Engineer: The target is a bacterial DUF370 domain-containing protein, possibly a single domain of it, and the binder is a nanobody.

Target sequence: MYLHLGQDTVVRTGDVVGIFDLENSSVSKITKEFLAKSEKGGRVVNVSYELPKSFVICVEGQKSTVYITQISSTTLKKRAGFIDGISNV

Starting nanobody: QVQLVESGGGLVQAGGSLRLSCAASGFDVNNATFAWFRRAPGKEREFVAAIVWIVGLTFYTDSVKGRFTISRDHAKNTVSLQMNSLRPEDTAVYYCAAARQGQGYRDDDDYDYWGQGTRVTVSA

This is the structural model for those sequences.
């Protein structure tokens, strides 16, 4: 099962570790530092250049990737079906 | 079978410290998000802190920022909550929770597995 993150970006739902909000005006310093460190390490994919609304952490094998997307965390969680296992494509 | 076992609760005076531990077994922790929630007498259960296991990203509710630290121990499959500068309003039953598919954050509905809870009492 796949999760569409916008544009041409699709990930396996089984690889998704977490879906997190970026719209909160109080995004923590810890979160900002994590994203900056991830970008410096070459592990960030900017799905679009519009104002980001969420980030998604995926793991495949031992590699983690952070996807920054304009789609809200609430919408992505519904699409992934994490709430009850039903896909909301 | 999945088990979450909390320990480390007790009675402490205001300004004191406690360290809670949560031992996880029966599932692969790598894709999990772990959290601590608490329920004070007469109140709804509320989010305290969370950690995304594989990457170590942490989240805290505002009232505990700077006082509480959530951490993980890869060797023991444990999550800990170091609670410093404790206040009487921190008095609650503290619950460890886990979401295996990593969507968990602040909502208790995001979490699949729960421990039995450990009581923390902070006297004035």
């Amino acid at each position: 099962m796949y999760l569409h993150l916008g544009q041409d970006t699709v990930v396996r739902t089984g690889d998704v570790v977490g879906i997190f909000d970026l719209e909160n005006s109080s995004v923590s310093k810890i979160t900002k530092e994590f994203l900056a460190k991830s970008e410096k390490g070459g592990r960030v994919v900017n799905v679009s250049y519009e104002l980001p609304k969420s980030f998604v952490i995926c793991v495949e094998g031992q590699k983690s990737t952070v996807y920054i997307t304009q789609i809200s965390s609430t919408t992505l969680k519904k699409r992934a079906g994490f709430i009850d296992g039903i896909s909301n494509v | 079978q999945v088990q979450l076992v909390e320990s480390g609760g007790g009675l402490v005076q205001a300004g004191g410290s406690l360290r809670l531990s949560c031992a996880a077994s029966g599932f692969d922790v790598n894709n999990a998000t772990f959290a601590w929630f608490r329920r004070a007498p007469g109140k709804e259960r509320e989010f305290v802190a969370a950690i995304v296991w594989i990457v170590g990203l942490t989240f805290y509710t505002d009232s505990v920022k700077g006082r509480f630290t959530i951490s993980r121990d890869h060797a023991k499959n444990t999550v800990s909550l170091q609670m410093n500068s404790l206040r009487p309003e921190d008095t609650a039953v503290y619950y460890c929770a886990a979401a295996r598919q990593g969507q968990g954050y602040r909502d208790d509905d995001d979490y699949d597995y729960w421990g039995q809870g450990t009581r923390v009492t902070v006297s004035a």

What is the site like?

Analyst: It is largely hydrophobic, including target Val17, Phe20, Phe55, Ile57 and Val59 on strands and Ile30 and Phe34 on a helix. Numbering is sequential along each chain, with no antibody scheme. Every structure and outcome here is a computed prediction, with no lab measurement behind it.

Engineer: Binder Asn31, in CDR1, grazes target Gly14 and Val17. Is N31D predicted to be a stronger binder, a weaker one, or no different?

Analyst: A weaker one, so the starting design stays. The variant has no reliable placement, but the new carboxylate may be repelled by target Asp15.

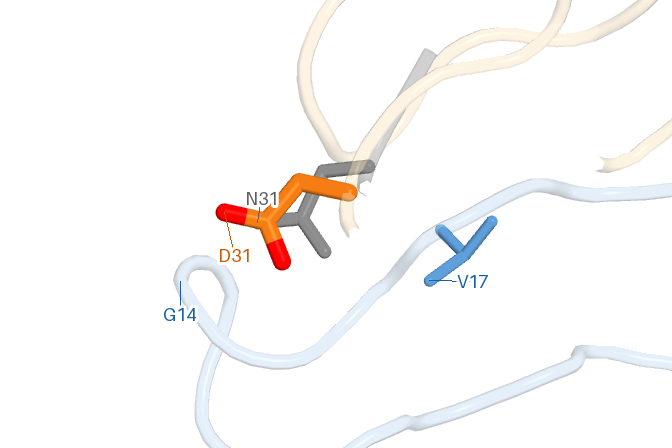
N31D, with the old side chain gray, the new one orange, and target Gly14 and Val17 blue. In every panel, a dashed line is a polar contact in that particular model; the discussion ignores those that don't recur across predictions.

Engineer: Binder Ile54, in CDR2, rests against target Val17 and Val59. Where does I54F stand relative to the starting design?

Analyst: Ahead in predicted binding, so it becomes the best design so far. Phe54 meets target Val59, Gln62 and Ser64, suggesting that the ring spans more surface. Elsewhere, binder Asn31 settles against target Val17, and binder Tyr105 against target Phe20.

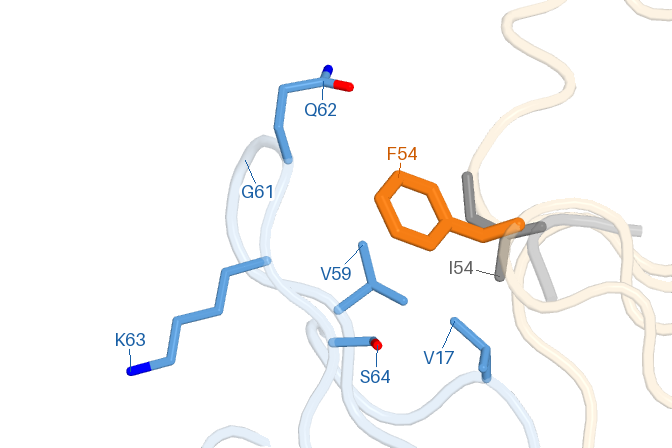
I54F with target Val17, Val59, Gln62 and Ser64.

Engineer: In that design, binder Gln103 in CDR3 brushes target Ile19 and Lys77. Does Q103D gain or lose affinity?

Analyst: Neither; predicted affinity is about the same, and Gln103 stays. The aspartate makes no lasting contact, so those light touches probably contribute little.

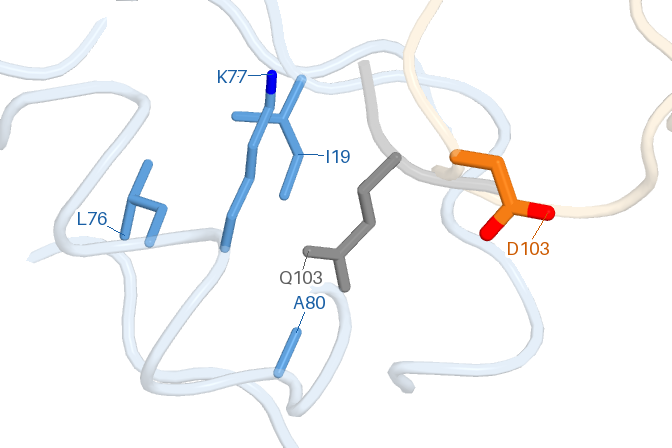
Q103D with target Ile19, Leu76, Lys77 and Ala80.

Engineer: Binder Thr58, in CDR2, just reaches target Ile30. What happens to binding with T58D?

Analyst: It is predicted to fall sharply. No dependable arrangement emerges, though a charge beside the hydrophobic helix, or losing threonine's strand-favoring branch, could be responsible.

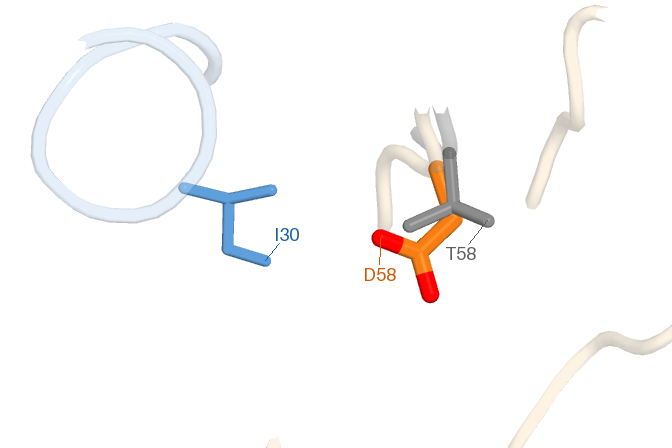
T58D beside target Ile30.

Engineer: Binder Gly104, in CDR3, has no consistent target contact. How would you class G104V: stronger, weaker or unchanged?

Analyst: Far weaker in the prediction, with no trustworthy placement. Contacts don't explain it; the loop may need glycine's flexibility or small size.

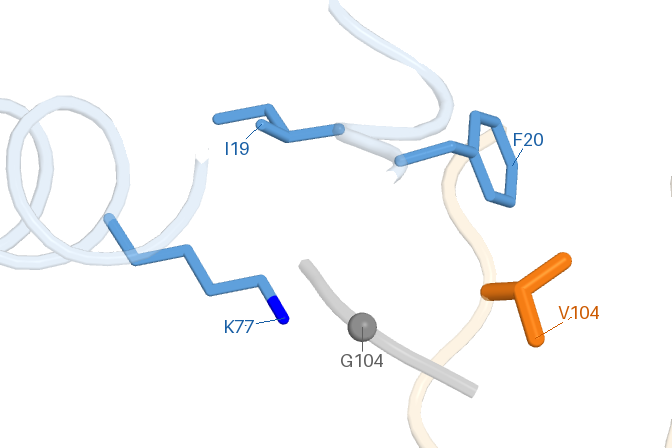
G104V laid onto the earlier design's pose, with target Ile19, Phe20 and Lys77.

Engineer: With Phe54 present, binder Asn31 lies against target Val17. Where does N31D stand against this design?

Analyst: Behind it in predicted binding, so Asn31 stays. Asp31 only skims Val17. Losing in both backgrounds suggests that negative charge suits this spot poorly.

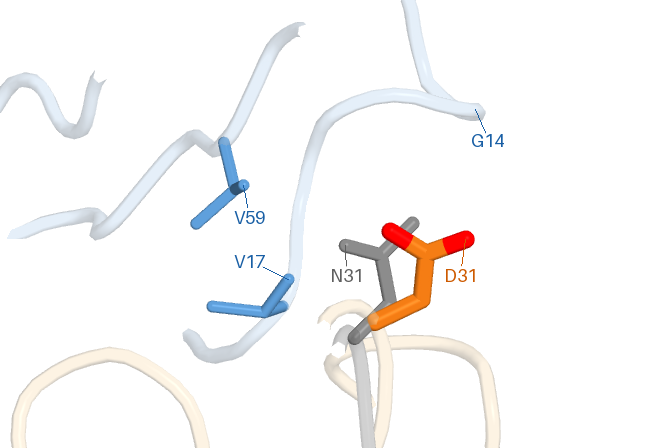
N31D with target Gly14, Val17 and Val59.

Engineer: Binder Leu57, in CDR2, nestles against target Phe34 and Phe55. Does L57M gain or lose affinity?

Analyst: It loses predicted affinity, and its contacts are uncertain. Methionine is also hydrophobic, so leucine's branched, less flexible shape probably matters against these rings.

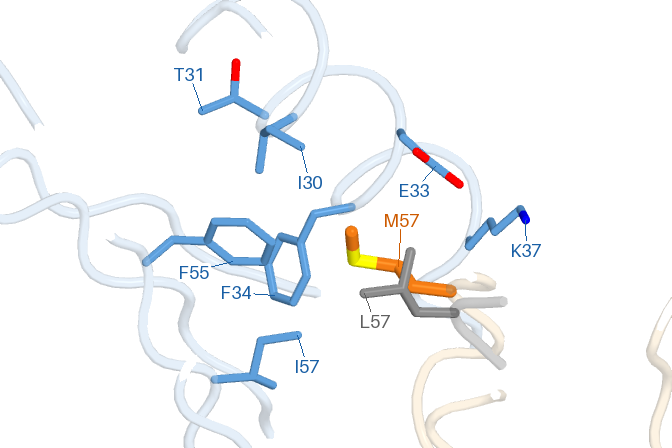
L57M with target Ile30, Phe34, Phe55 and Ile57.

Engineer: What happens to binding when L57R puts arginine by those same two rings?

Analyst: Modelled binding drops steeply, and Leu57 stays. There is no reliable pose to inspect, but burying a long, charged side chain in that hydrophobic patch is likely costly.

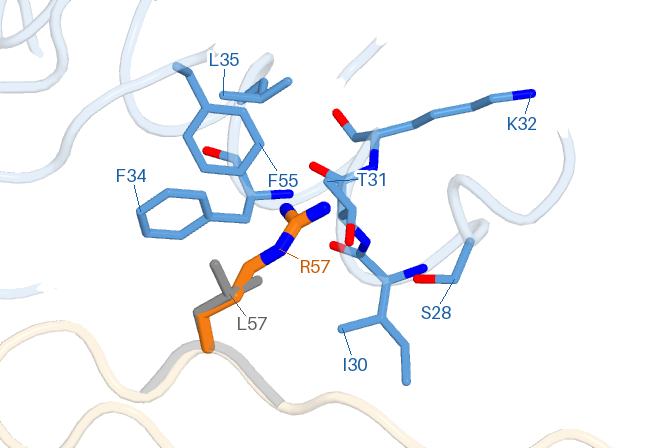
L57R laid onto the earlier design's pose, with target Thr31, Phe34 and Phe55.

Engineer: Binder Asn30, in CDR1, lightly touches target Gln62. Is N30F stronger, weaker or unchanged?

Analyst: Much weaker, as computed, with its placement unresolved. A bulky ring may fit this polar edge poorly, or the loop may depend on asparagine for its shape.

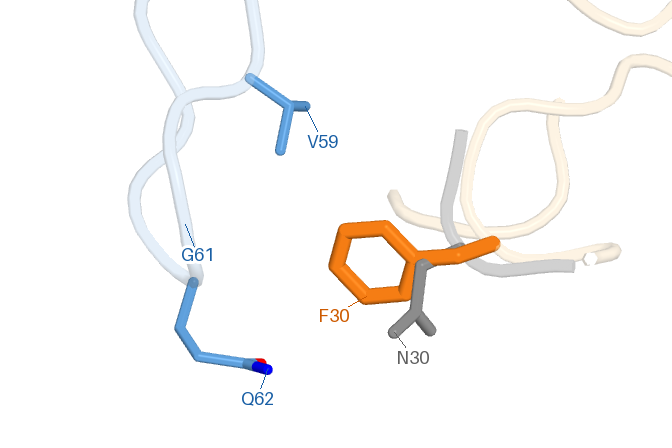
N30F with target Val59, Gly61 and Gln62.

Engineer: Binder Tyr105, in CDR3, leans on target Phe20. Where does Y105D stand relative to the best design so far?

Analyst: About level in predicted binding, so Tyr105 stays. Asp105 holds no stable contact, which suggests that the tyrosine's packing is dispensable.

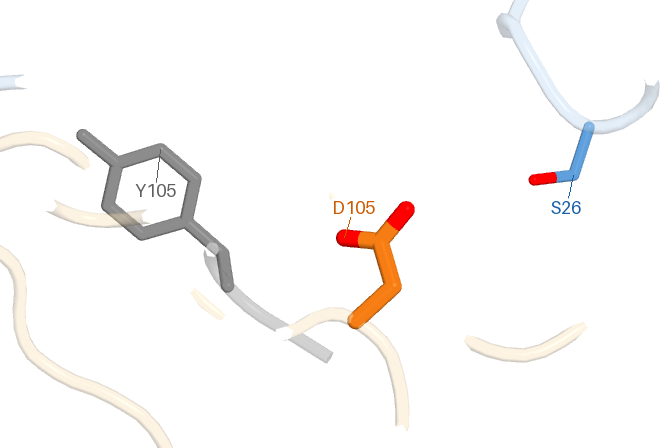
Y105D, with the old binder laid onto the new pose and target Ser26 shown.

Engineer: Binder Phe59, in CDR2, also sits against target Phe20. Does F59Y gain or lose affinity?

Analyst: It loses a great deal of predicted affinity and cannot be placed with confidence. Tyrosine adds only a hydroxyl, which may lack room or a hydrogen-bond partner here.

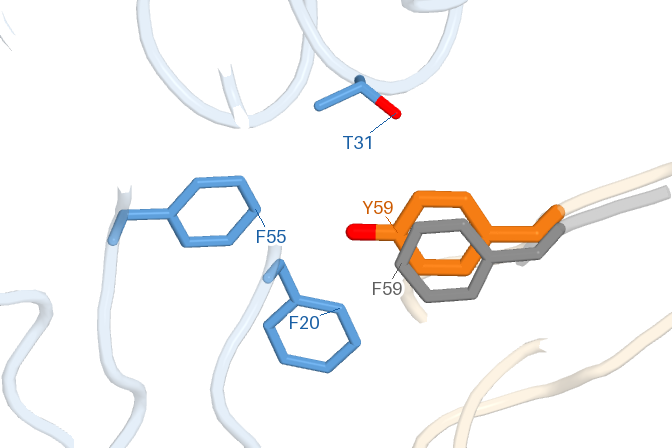
F59Y with target Phe20, Thr31 and Phe55.

Engineer: Back at binder Thr58, with its glancing contact to target Ile30, what happens to binding with T58F?

Analyst: It is expected to go far down, and the new contacts are unclear. Since both a charged and an aromatic replacement fare badly, threonine may be supporting the local backbone shape.

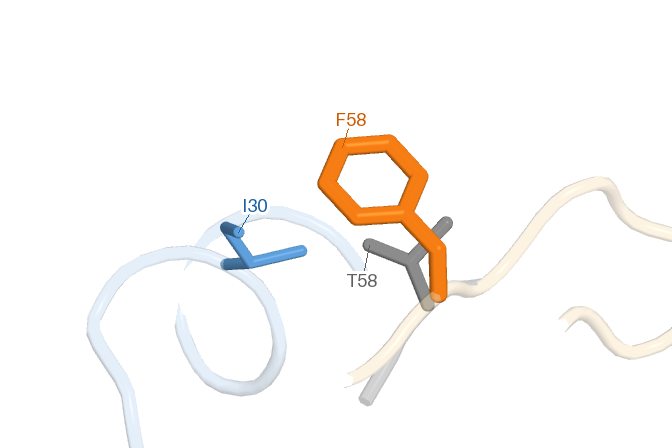
T58F beside target Ile30.

Engineer: F59W enlarges the binder's Phe59 ring against target Phe20. Is that stronger, weaker or unchanged?

Analyst: Weaker by prediction, so Phe59 stays. Trp59 still meets Phe20, so the contact alone doesn't explain the loss. Taken with tyrosine, it suggests a space that suits a plain phenyl ring.

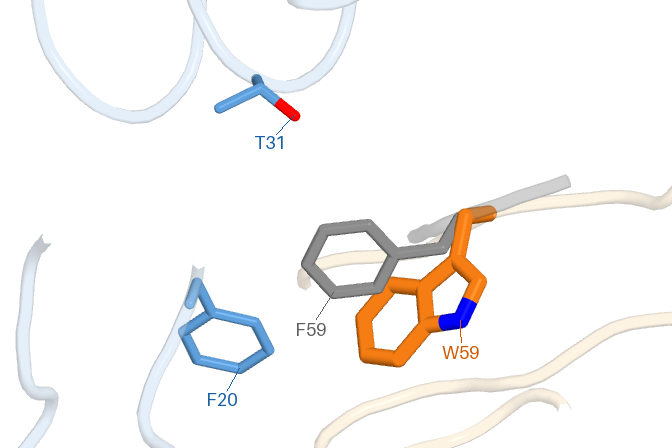
F59W with target Phe20 and Thr31.

Engineer: Y105L replaces the binder's Tyr105, another neighbor of target Phe20. Where does that variant stand?

Analyst: Roughly level with the best design so far in modelled binding, and it isn't carried forward. Leu105 keeps the Phe20 contact, but aspartate does about as well without it, so this position seems tolerant.

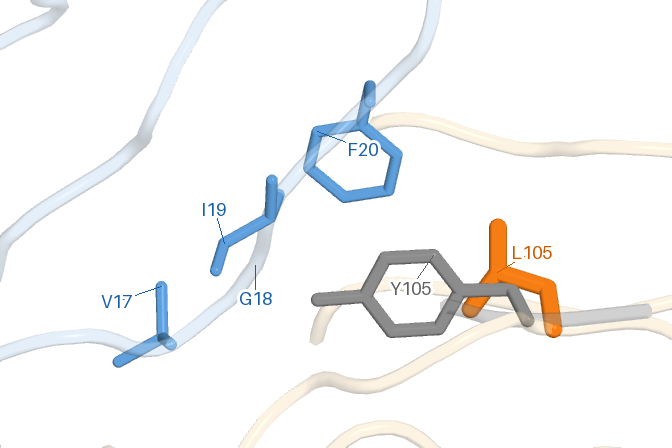
Y105L with target Val17, Gly18, Ile19 and Phe20.

Engineer: Binder Thr33, in CDR1, makes marginal contact with target Val17. Does T33I gain or lose affinity?

Analyst: It gains predicted affinity and joins I54F in the best design so far. Ile33 presses against target Val17 and Phe20, and binder Gly102 forms a backbone-to-backbone hydrogen bond with Val17. Isoleucine keeps threonine's branching while replacing its hydroxyl with hydrocarbon, which probably suits this nonpolar surface.

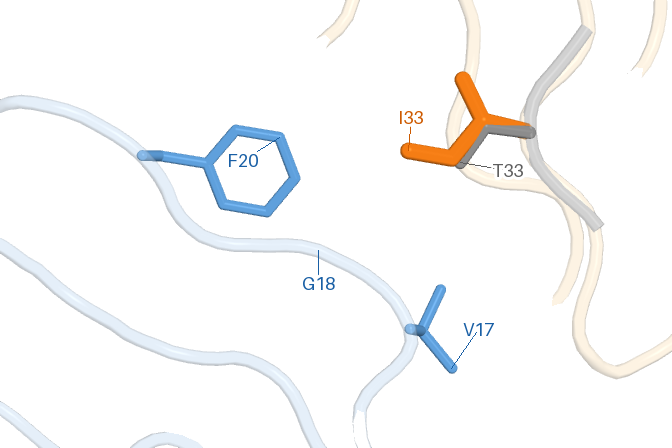
T33I with target Val17, Gly18 and Phe20.

Engineer: Binder Asn31 still rests on target Val17 in that design. What happens to binding with N31R?

Analyst: It is predicted to go up, and the mutation is kept. Arg31 retains the Val17 contact, forms a salt bridge with target Asp15, and hydrogen-bonds to the backbone of target Gly14 and Val59. These probably outweigh the loss of binder Gly102's bond to Val17. The nearby negative charge also fits both N31D results.

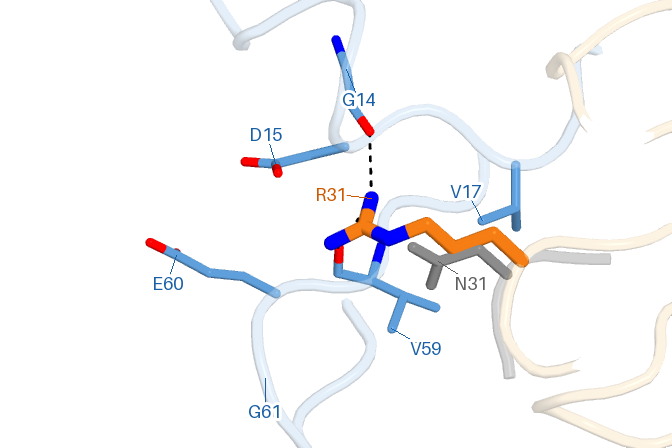
N31R with target Gly14, Asp15, Val17 and Val59.

Engineer: Which design is best overall?

Analyst: The one carrying I54F, T33I and N31R. Its predicted binding is far better than the starting design's, and its modelled interface is moderately confident.

Final nanobody: QVQLVESGGGLVQAGGSLRLSCAASGFDVNRAIFAWFRRAPGKEREFVAAIVWFVGLTFYTDSVKGRFTISRDHAKNTVSLQMNSLRPEDTAVYYCAAARQGQGYRDDDDYDYWGQGTRVTVSA

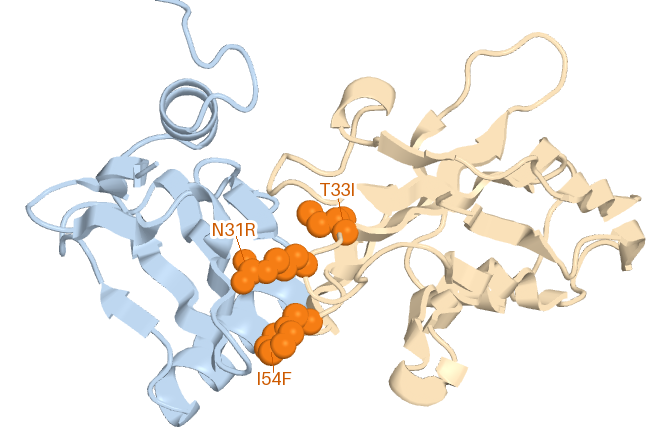
The final complex, with the target pale blue, the binder pale orange, and the side chains changed by N31R, T33I and I54F as orange spheres.

Engineer: What does this target want from a binder?

Analyst: The predictions favor a closely fitted hydrophobic core. Binder Ile33, Val52 and Phe59 gather around target Phe20. Binder Val55 and Leu57 share target Phe34 and reach target Ile57 and Phe55 respectively, while binder Tyr60 covers target Ile30. Beside that core, they favor an aromatic ring at binder position 54, against target Val59, Gln62 and Ser64, and arginine at binder position 31, paired with target Asp15.

Binder Gln103 and Tyr105 touch target Phe82 and Phe20 respectively in the final model, yet the replacements tried there make little difference. On the binder, the predictions argue against aspartate at 31, methionine or arginine at 57, larger rings at 59, and phenylalanine at 30. They also favor keeping Thr58 and Gly104, since even a residue with little direct contact can be costly to replace.